Side-chain replacements in an antibody designed against a FeoA-like protein

The target is a ferrous iron transporter FeoA-like domain-containing protein from Lactobacillales.

Target sequence: MKLLELKLKEEAVIKKVAHPDEQMNQRLLDLGFYAGGRVKMVLISPKKDPKAYEVRGTVIAIRNDDAKYIEVEVEE

Starting antibody Fv: VH: QVQLVQSGAEVKKPGASVKVSCKASGYTSTGDYMNWVRQAPGQGLEWMGEISPSSGNTYYDEKFQGRVTMTRDTSISTAYMELSRLRSDDTAVYYCARSGFIVNSPRDYWGQGTTVTVSS VL: DIQMTQSPSFLSASVGDRVTITCRASQSISNFLAWYQQKPEKAPKRLIYKASTLQSGVPSRFSGSGSGTEFTLTISSLQPEDFATYYCQQVLSYPYTFGQGTKLEIK

Every structure and effect described here is computed by a predictive model rather than measured.

The first candidate is H:G100D (H: and L: mark the antibody's heavy and light chains, each numbered sequentially, and target residues have no prefix). With it in place, the target is predicted to be engaged better than by the starting design. H:Gly100, in CDR-H3, offers only a backbone hydrogen bond to Arg63. Aspartate keeps that bond and takes over from H:Asp32 as the salt-bridge partner of Arg27. This pairing probably outweighs the contacts lost with Gln23 and Pro50, and the candidate becomes the current lead.

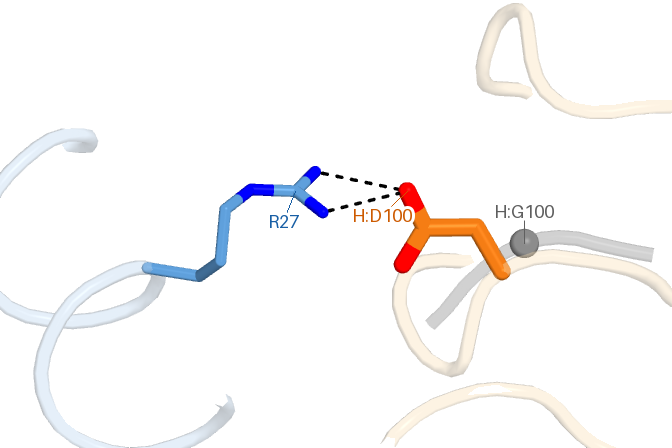
H:G100D beside Arg27, with the old side chain in gray, the new one in orange and the target in blue. In every panel, a dashed line is a polar contact in that particular model; the discussion ignores those that don't recur across predictions.

For the binder carrying L:S93K, predicted association is strongly disfavored relative to the current lead. L:Ser93, in CDR-L3, only grazes the loop bearing Ser45, Pro46, Lys47 and Pro50. With lysine, the antibody cannot be placed reliably, so repulsion from Lys47 is only a plausible guess. Serine stays.

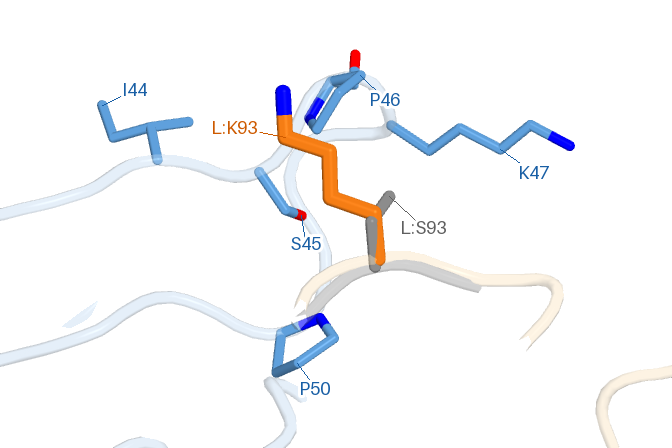
L:S93K laid onto the earlier pose, near Ser45, Pro46 and Lys47.

If H:Y33E/P53I is tested, it is expected to come out far behind the current lead. H:Tyr33 in CDR-H1 rests against Arg63 and Asp66 and hydrogen-bonds to the latter, while H:Pro53 in CDR-H2 touches Met24. The variant yields no dependable arrangement and is dropped. Trading a ring for a negative charge near Asp66 may be costly, although removing proline could also disturb CDR-H2.

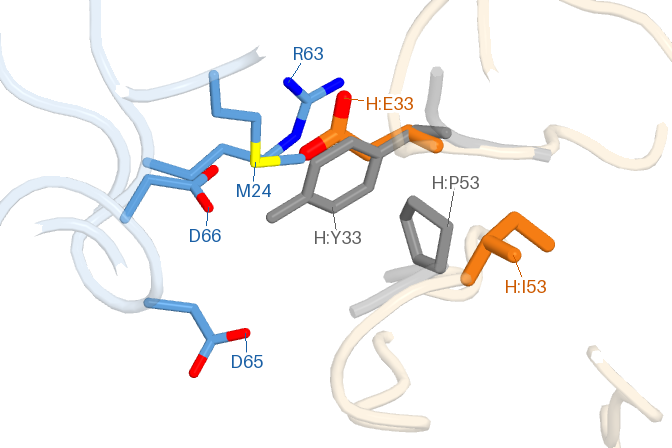
H:Y33E/P53I superimposed on the earlier pose, with Met24, Arg63 and Asp66.

What is modeled next is H:S55Y/L:Y94A, and it appears to impair binding severely. In CDR-H2, H:Ser55 gives up its hydrogen bond to Asp65, and the tyrosine bonds to His19 instead. In CDR-L3, L:Tyr94 lies against Asp49, Pro50 and Arg63 and hydrogen-bonds to that arginine, whereas alanine merely brushes Lys47. Either loss could explain the decline, and neither replacement is kept.

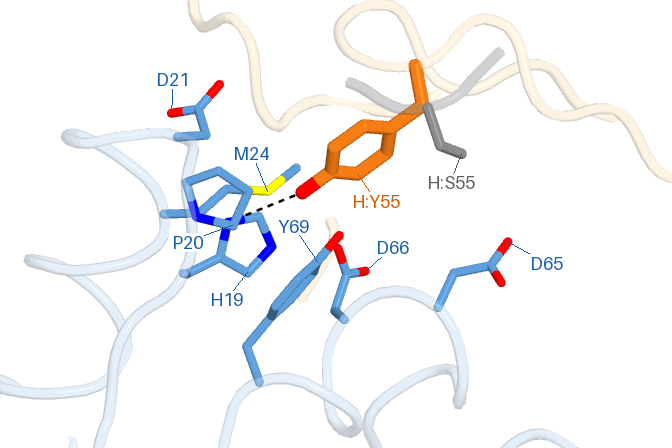
H:S55Y with His19, Asp21 and Asp65 among the surrounding target residues.

After H:F101Y/L:S93Y, the binder is predicted to hold the target more loosely than the current lead does. H:Phe101 in CDR-H3 nestles among Met24, Arg27, Leu28 and Asp66, with a backbone hydrogen bond to Arg63. Tyrosine retains only Met24 and Arg27, suggesting that its hydroxyl fits this partly nonpolar site poorly. L:Tyr93 leans on Ser45 and Pro46 more than serine does, but neighboring L:Leu92 loses Leu43. Both replacements are discarded.

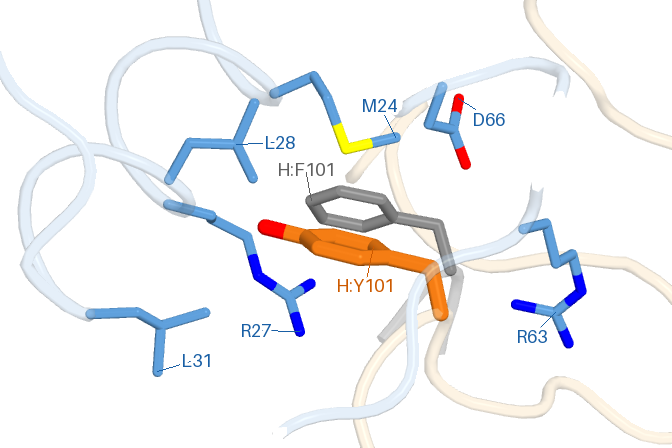
H:F101Y amid Met24, Arg27, Leu28 and Asp66.

In the prediction, H:F101H/V103R renders the binder much less sticky toward the target than the current lead. Besides making the ring at H:101 smaller and more polar, it puts a long, charged side chain where H:Val103 touches Ala61 and pairs with its backbone. No trustworthy complex emerges, so a need for nonpolar residues here remains an inference. The lead is unchanged.

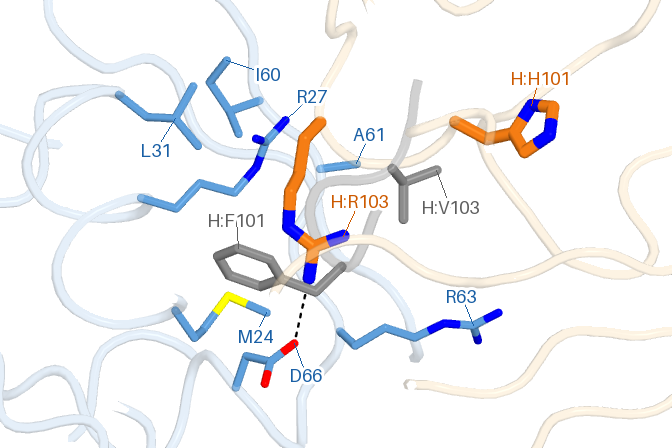
H:F101H/V103R with Met24, Arg27, Ala61 and Arg63.

With H:V103I in place, the modeled target is engaged better than by the current lead. Isoleucine preserves valine's side-chain contact and backbone hydrogen bond with Ala61 and also reaches Pro50 and Arg63. Both residues branch close to the backbone, so the extra carbon probably fills space without upsetting the pairing. Although hydrogen bonds to Gln23 and Lys47 lapse elsewhere, this becomes the current lead.

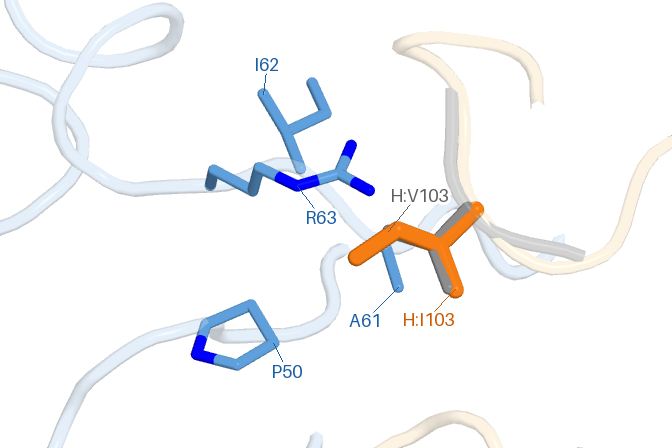
H:V103I next to Pro50, Ala61, Ile62 and Arg63.

For the binder carrying H:S52Y/S54D, computed association is heavily disfavored relative to the current lead. Both CDR-H2 serines make only glancing contact. H:Tyr52 gains a hydrogen bond to Asp21 and touches Met24, but H:Asp54 brings its negative charge close to that same Asp21. Hydrogen bonds from H:Ser55 to Asp65 and from the H:Asp100 backbone to Arg63 also disappear. Repulsion, crowding or both may be responsible, and the serines remain.

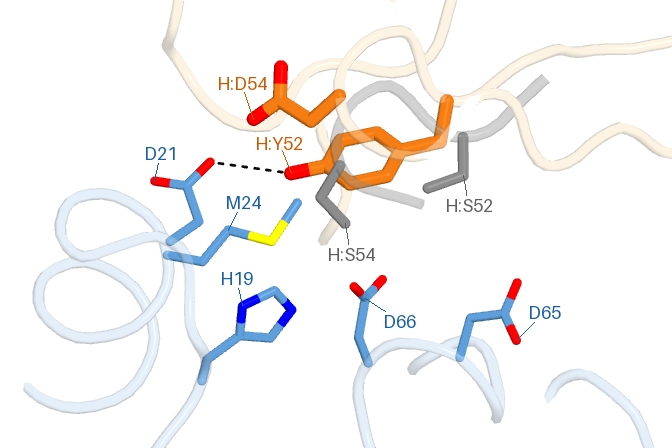
H:S52Y/S54D near Asp21, Met24 and Asp65.

If L:F32Y/L92F is tested, the prediction is that it will finish ahead of the current lead. L:Phe32 in CDR-L1 contacts Ala61, and tyrosine adds Leu43. In CDR-L3, L:Leu92 contacts Leu43, and phenylalanine extends to Ser45 and Pro46. Broader coverage of this uncharged surface seems to offset a lost backbone bond between H:Asp100 and Arg63. The pair is carried forward, with the credit undivided.

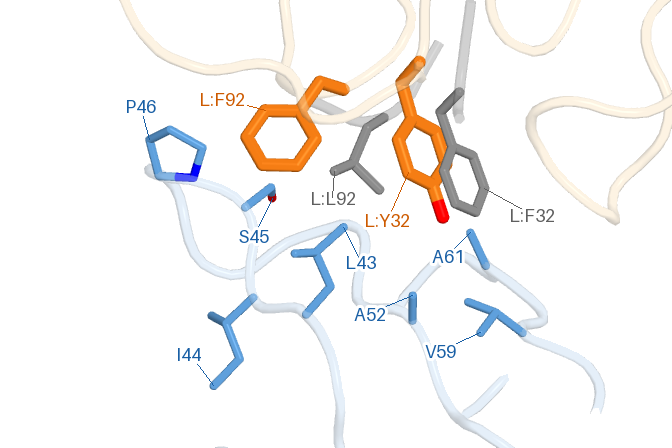
L:F32Y/L92F with Leu43, Ser45, Pro46 and Ala61.

The next candidate modeled is H:P106A/L:Y96W, and it appears to enhance binding over the current lead. L:Tyr96 in CDR-L3 only skims Pro50 and Arg63, whereas the larger tryptophan settles against Pro50, which L:Tyr94 now also contacts. Aromatic faces often suit proline rings. Neither proline nor alanine at H:106 in CDR-H3 touches the target consistently, though an effect on loop shape is possible. Both replacements join the lead.

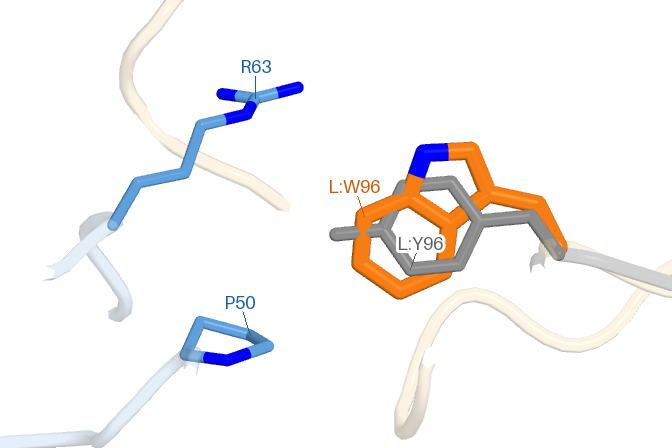
L:Y96W beside Pro50 and Arg63.

After H:E50D, the binder is expected to hold on about as tightly as the current lead does. The shorter acid at this CDR-H2 position still forms the salt bridge with Arg63, suggesting that charge matters more than reach. Contacts with Met24, Asp49 and Arg63 slip elsewhere without evident cost. The lead retains glutamate.

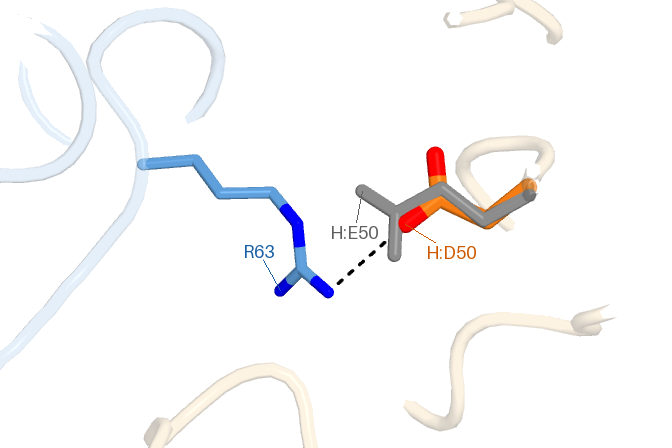
H:E50D facing Arg63.

As computed, H:S55K/L:F92L leaves the binder less sticky toward the target than the current lead. H:Lys55 forfeits serine's hydrogen bond to Asp65 and finds no lasting partner, so a nearby opposite charge does not guarantee a salt bridge. The restored L:Leu92 covers Ser45 and Pro46 as phenylalanine does, plus Leu43. The contacts point toward the lysine without isolating it, and the pair is set aside.

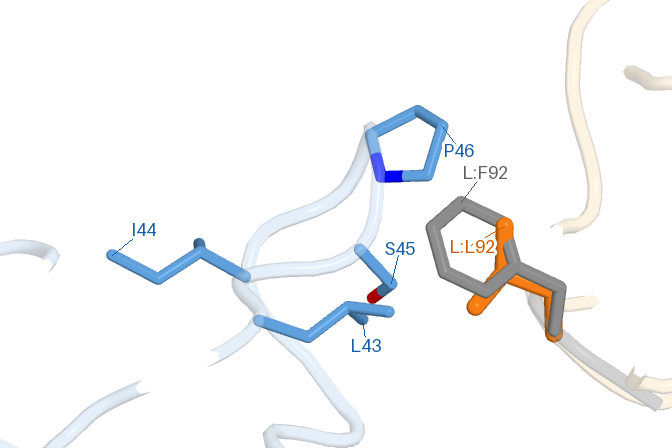
L:F92L alongside Leu43, Ile44, Ser45 and Pro46.

With H:G31F/I102W in place, predicted engagement is poorer than with the current lead. H:Gly31 in CDR-H1 scarcely reaches Met24, while phenylalanine spreads over Gln23, Met24 and Arg27. In CDR-H3, H:Trp102 meets Leu31 and Ile60 just as isoleucine does. However, H:Pro53, H:Phe101 and H:Ile103 each lose a contact, so the added bulk may displace well-seated neighbors. The candidate is not kept.

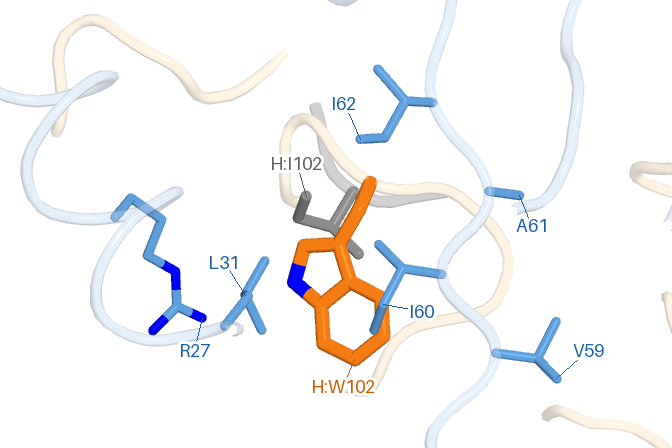
H:I102W with Leu31, Ile60 and neighboring target residues.

For the binder carrying H:Y33V/I102T, modeled association is far less favorable than for the current lead. Valine cannot reproduce the hydrogen bond from H:Tyr33 to Asp66 or its broad contact with Arg63, and threonine brings a hydroxyl to where H:Ile102 meets nonpolar Leu31 and Ile60. These explanations are tentative because the variant's placement is uncertain. The lead stands.

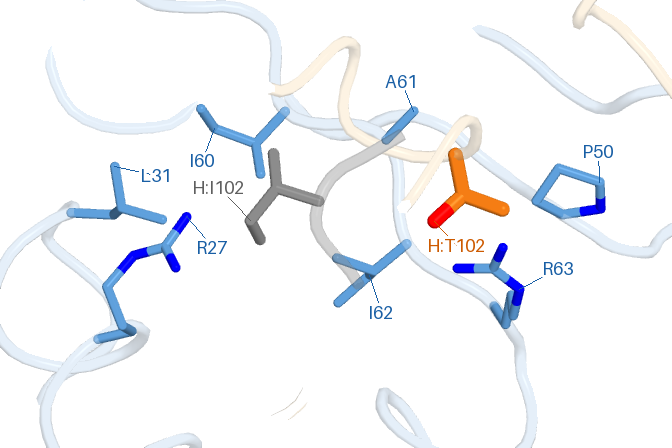
H:I102T overlaid on the earlier pose, near Leu31 and Ile60.

If H:S54G/N57F is tested, it is expected to trail the current lead. Glycine removes the contact that H:Ser54 now makes with Met24. H:Asn57, also in CDR-H2, both touches and hydrogen-bonds to Asp65, whereas phenylalanine can only touch it. Leaving that carboxylate with a nonpolar neighbor probably contributes, and neither replacement is adopted.

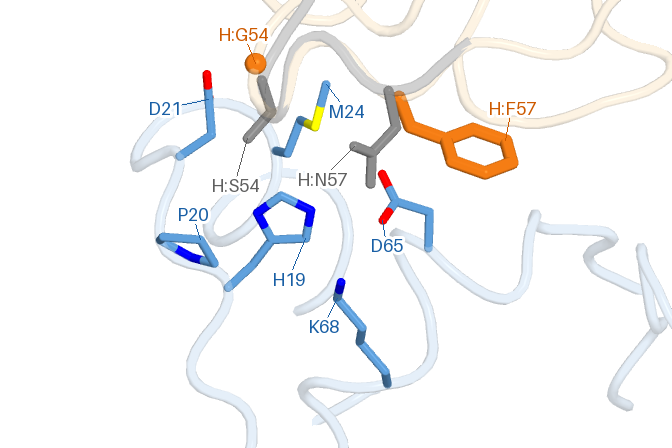
H:S54G/N57F near Asp21, Met24 and Asp65.

What is modeled here is H:Y33F/L:Y94F, and it appears to weaken binding greatly against the current lead. Each replacement removes just a hydroxyl, from H:Tyr33, which hydrogen-bonds to Asp66, and from L:Tyr94, which hydrogen-bonds to Arg63. Although both rings remain, no convincing binding arrangement is found. At least one hydroxyl therefore seems important, and both tyrosines stay.

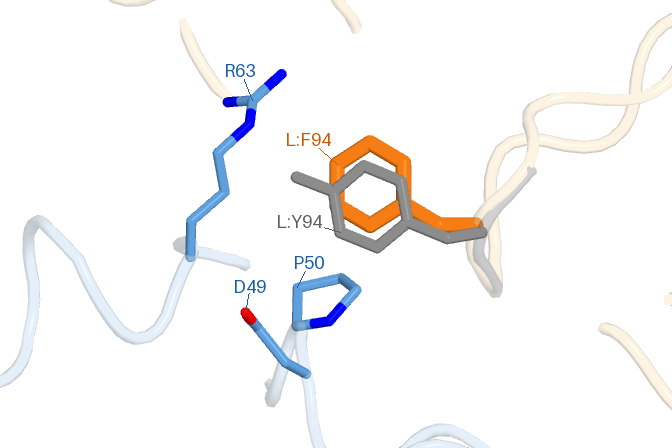
L:Y94F placed on the earlier pose, with Asp49, Pro50 and Arg63.

The best design overall combines H:G100D/V103I/P106A with L:F32Y/L92F/Y96W. It is predicted to bind far better than the starting antibody, through a confidently modeled interface.

Final sequence: VH: QVQLVQSGAEVKKPGASVKVSCKASGYTSTGDYMNWVRQAPGQGLEWMGEISPSSGNTYYDEKFQGRVTMTRDTSISTAYMELSRLRSDDTAVYYCARSDFIINSARDYWGQGTTVTVSS VL: DIQMTQSPSFLSASVGDRVTITCRASQSISNYLAWYQQKPEKAPKRLIYKASTLQSGVPSRFSGSGSGTEFTLTISSLQPEDFATYYCQQVFSYPWTFGQGTKLEIK

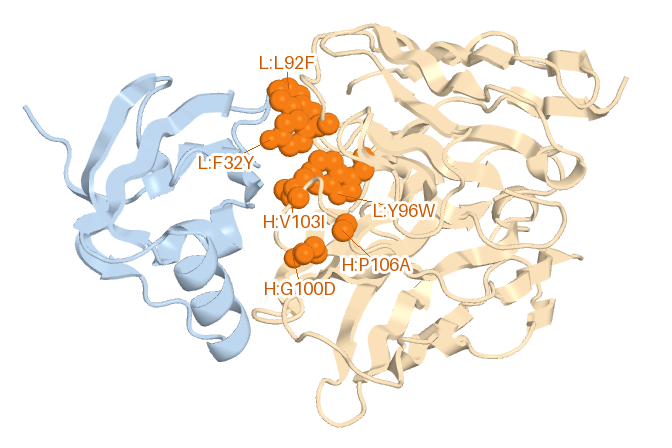
The final complex, with the target in pale blue, the antibody in pale orange and the side chains that differ from the start as orange spheres.

For this target, the predictions favor a nonpolar CDR-H3 core: H:Phe101 against Met24, Arg27 and Leu28, H:Ile102 against Leu31 and Ile60, and H:Ile103 reaching Pro50 while pairing with the Ala61 backbone. They also favor light-chain aromatics, with L:Tyr32 over Leu43 and Ala61, L:Phe92 over Ser45 and Pro46, and L:Trp96 on Pro50.

Around that core, the favored designs give the target's charges specific partners. Arg27 takes H:Asp100, Arg63 takes either acid at H:50 along with L:Tyr94, Asp66 takes H:Tyr33, and Asp65 takes the small polar H:Ser55 and H:Asn57.

The predictions argue most directly against lysine at L:93. With less certainty, because those replacements come in pairs, they also discourage polar residues in the CDR-H3 core, acids near Asp21 or Asp66, bulk that unsettles neighboring contacts, and loss of the hydrogen bonds to Arg63, Asp65 and Asp66.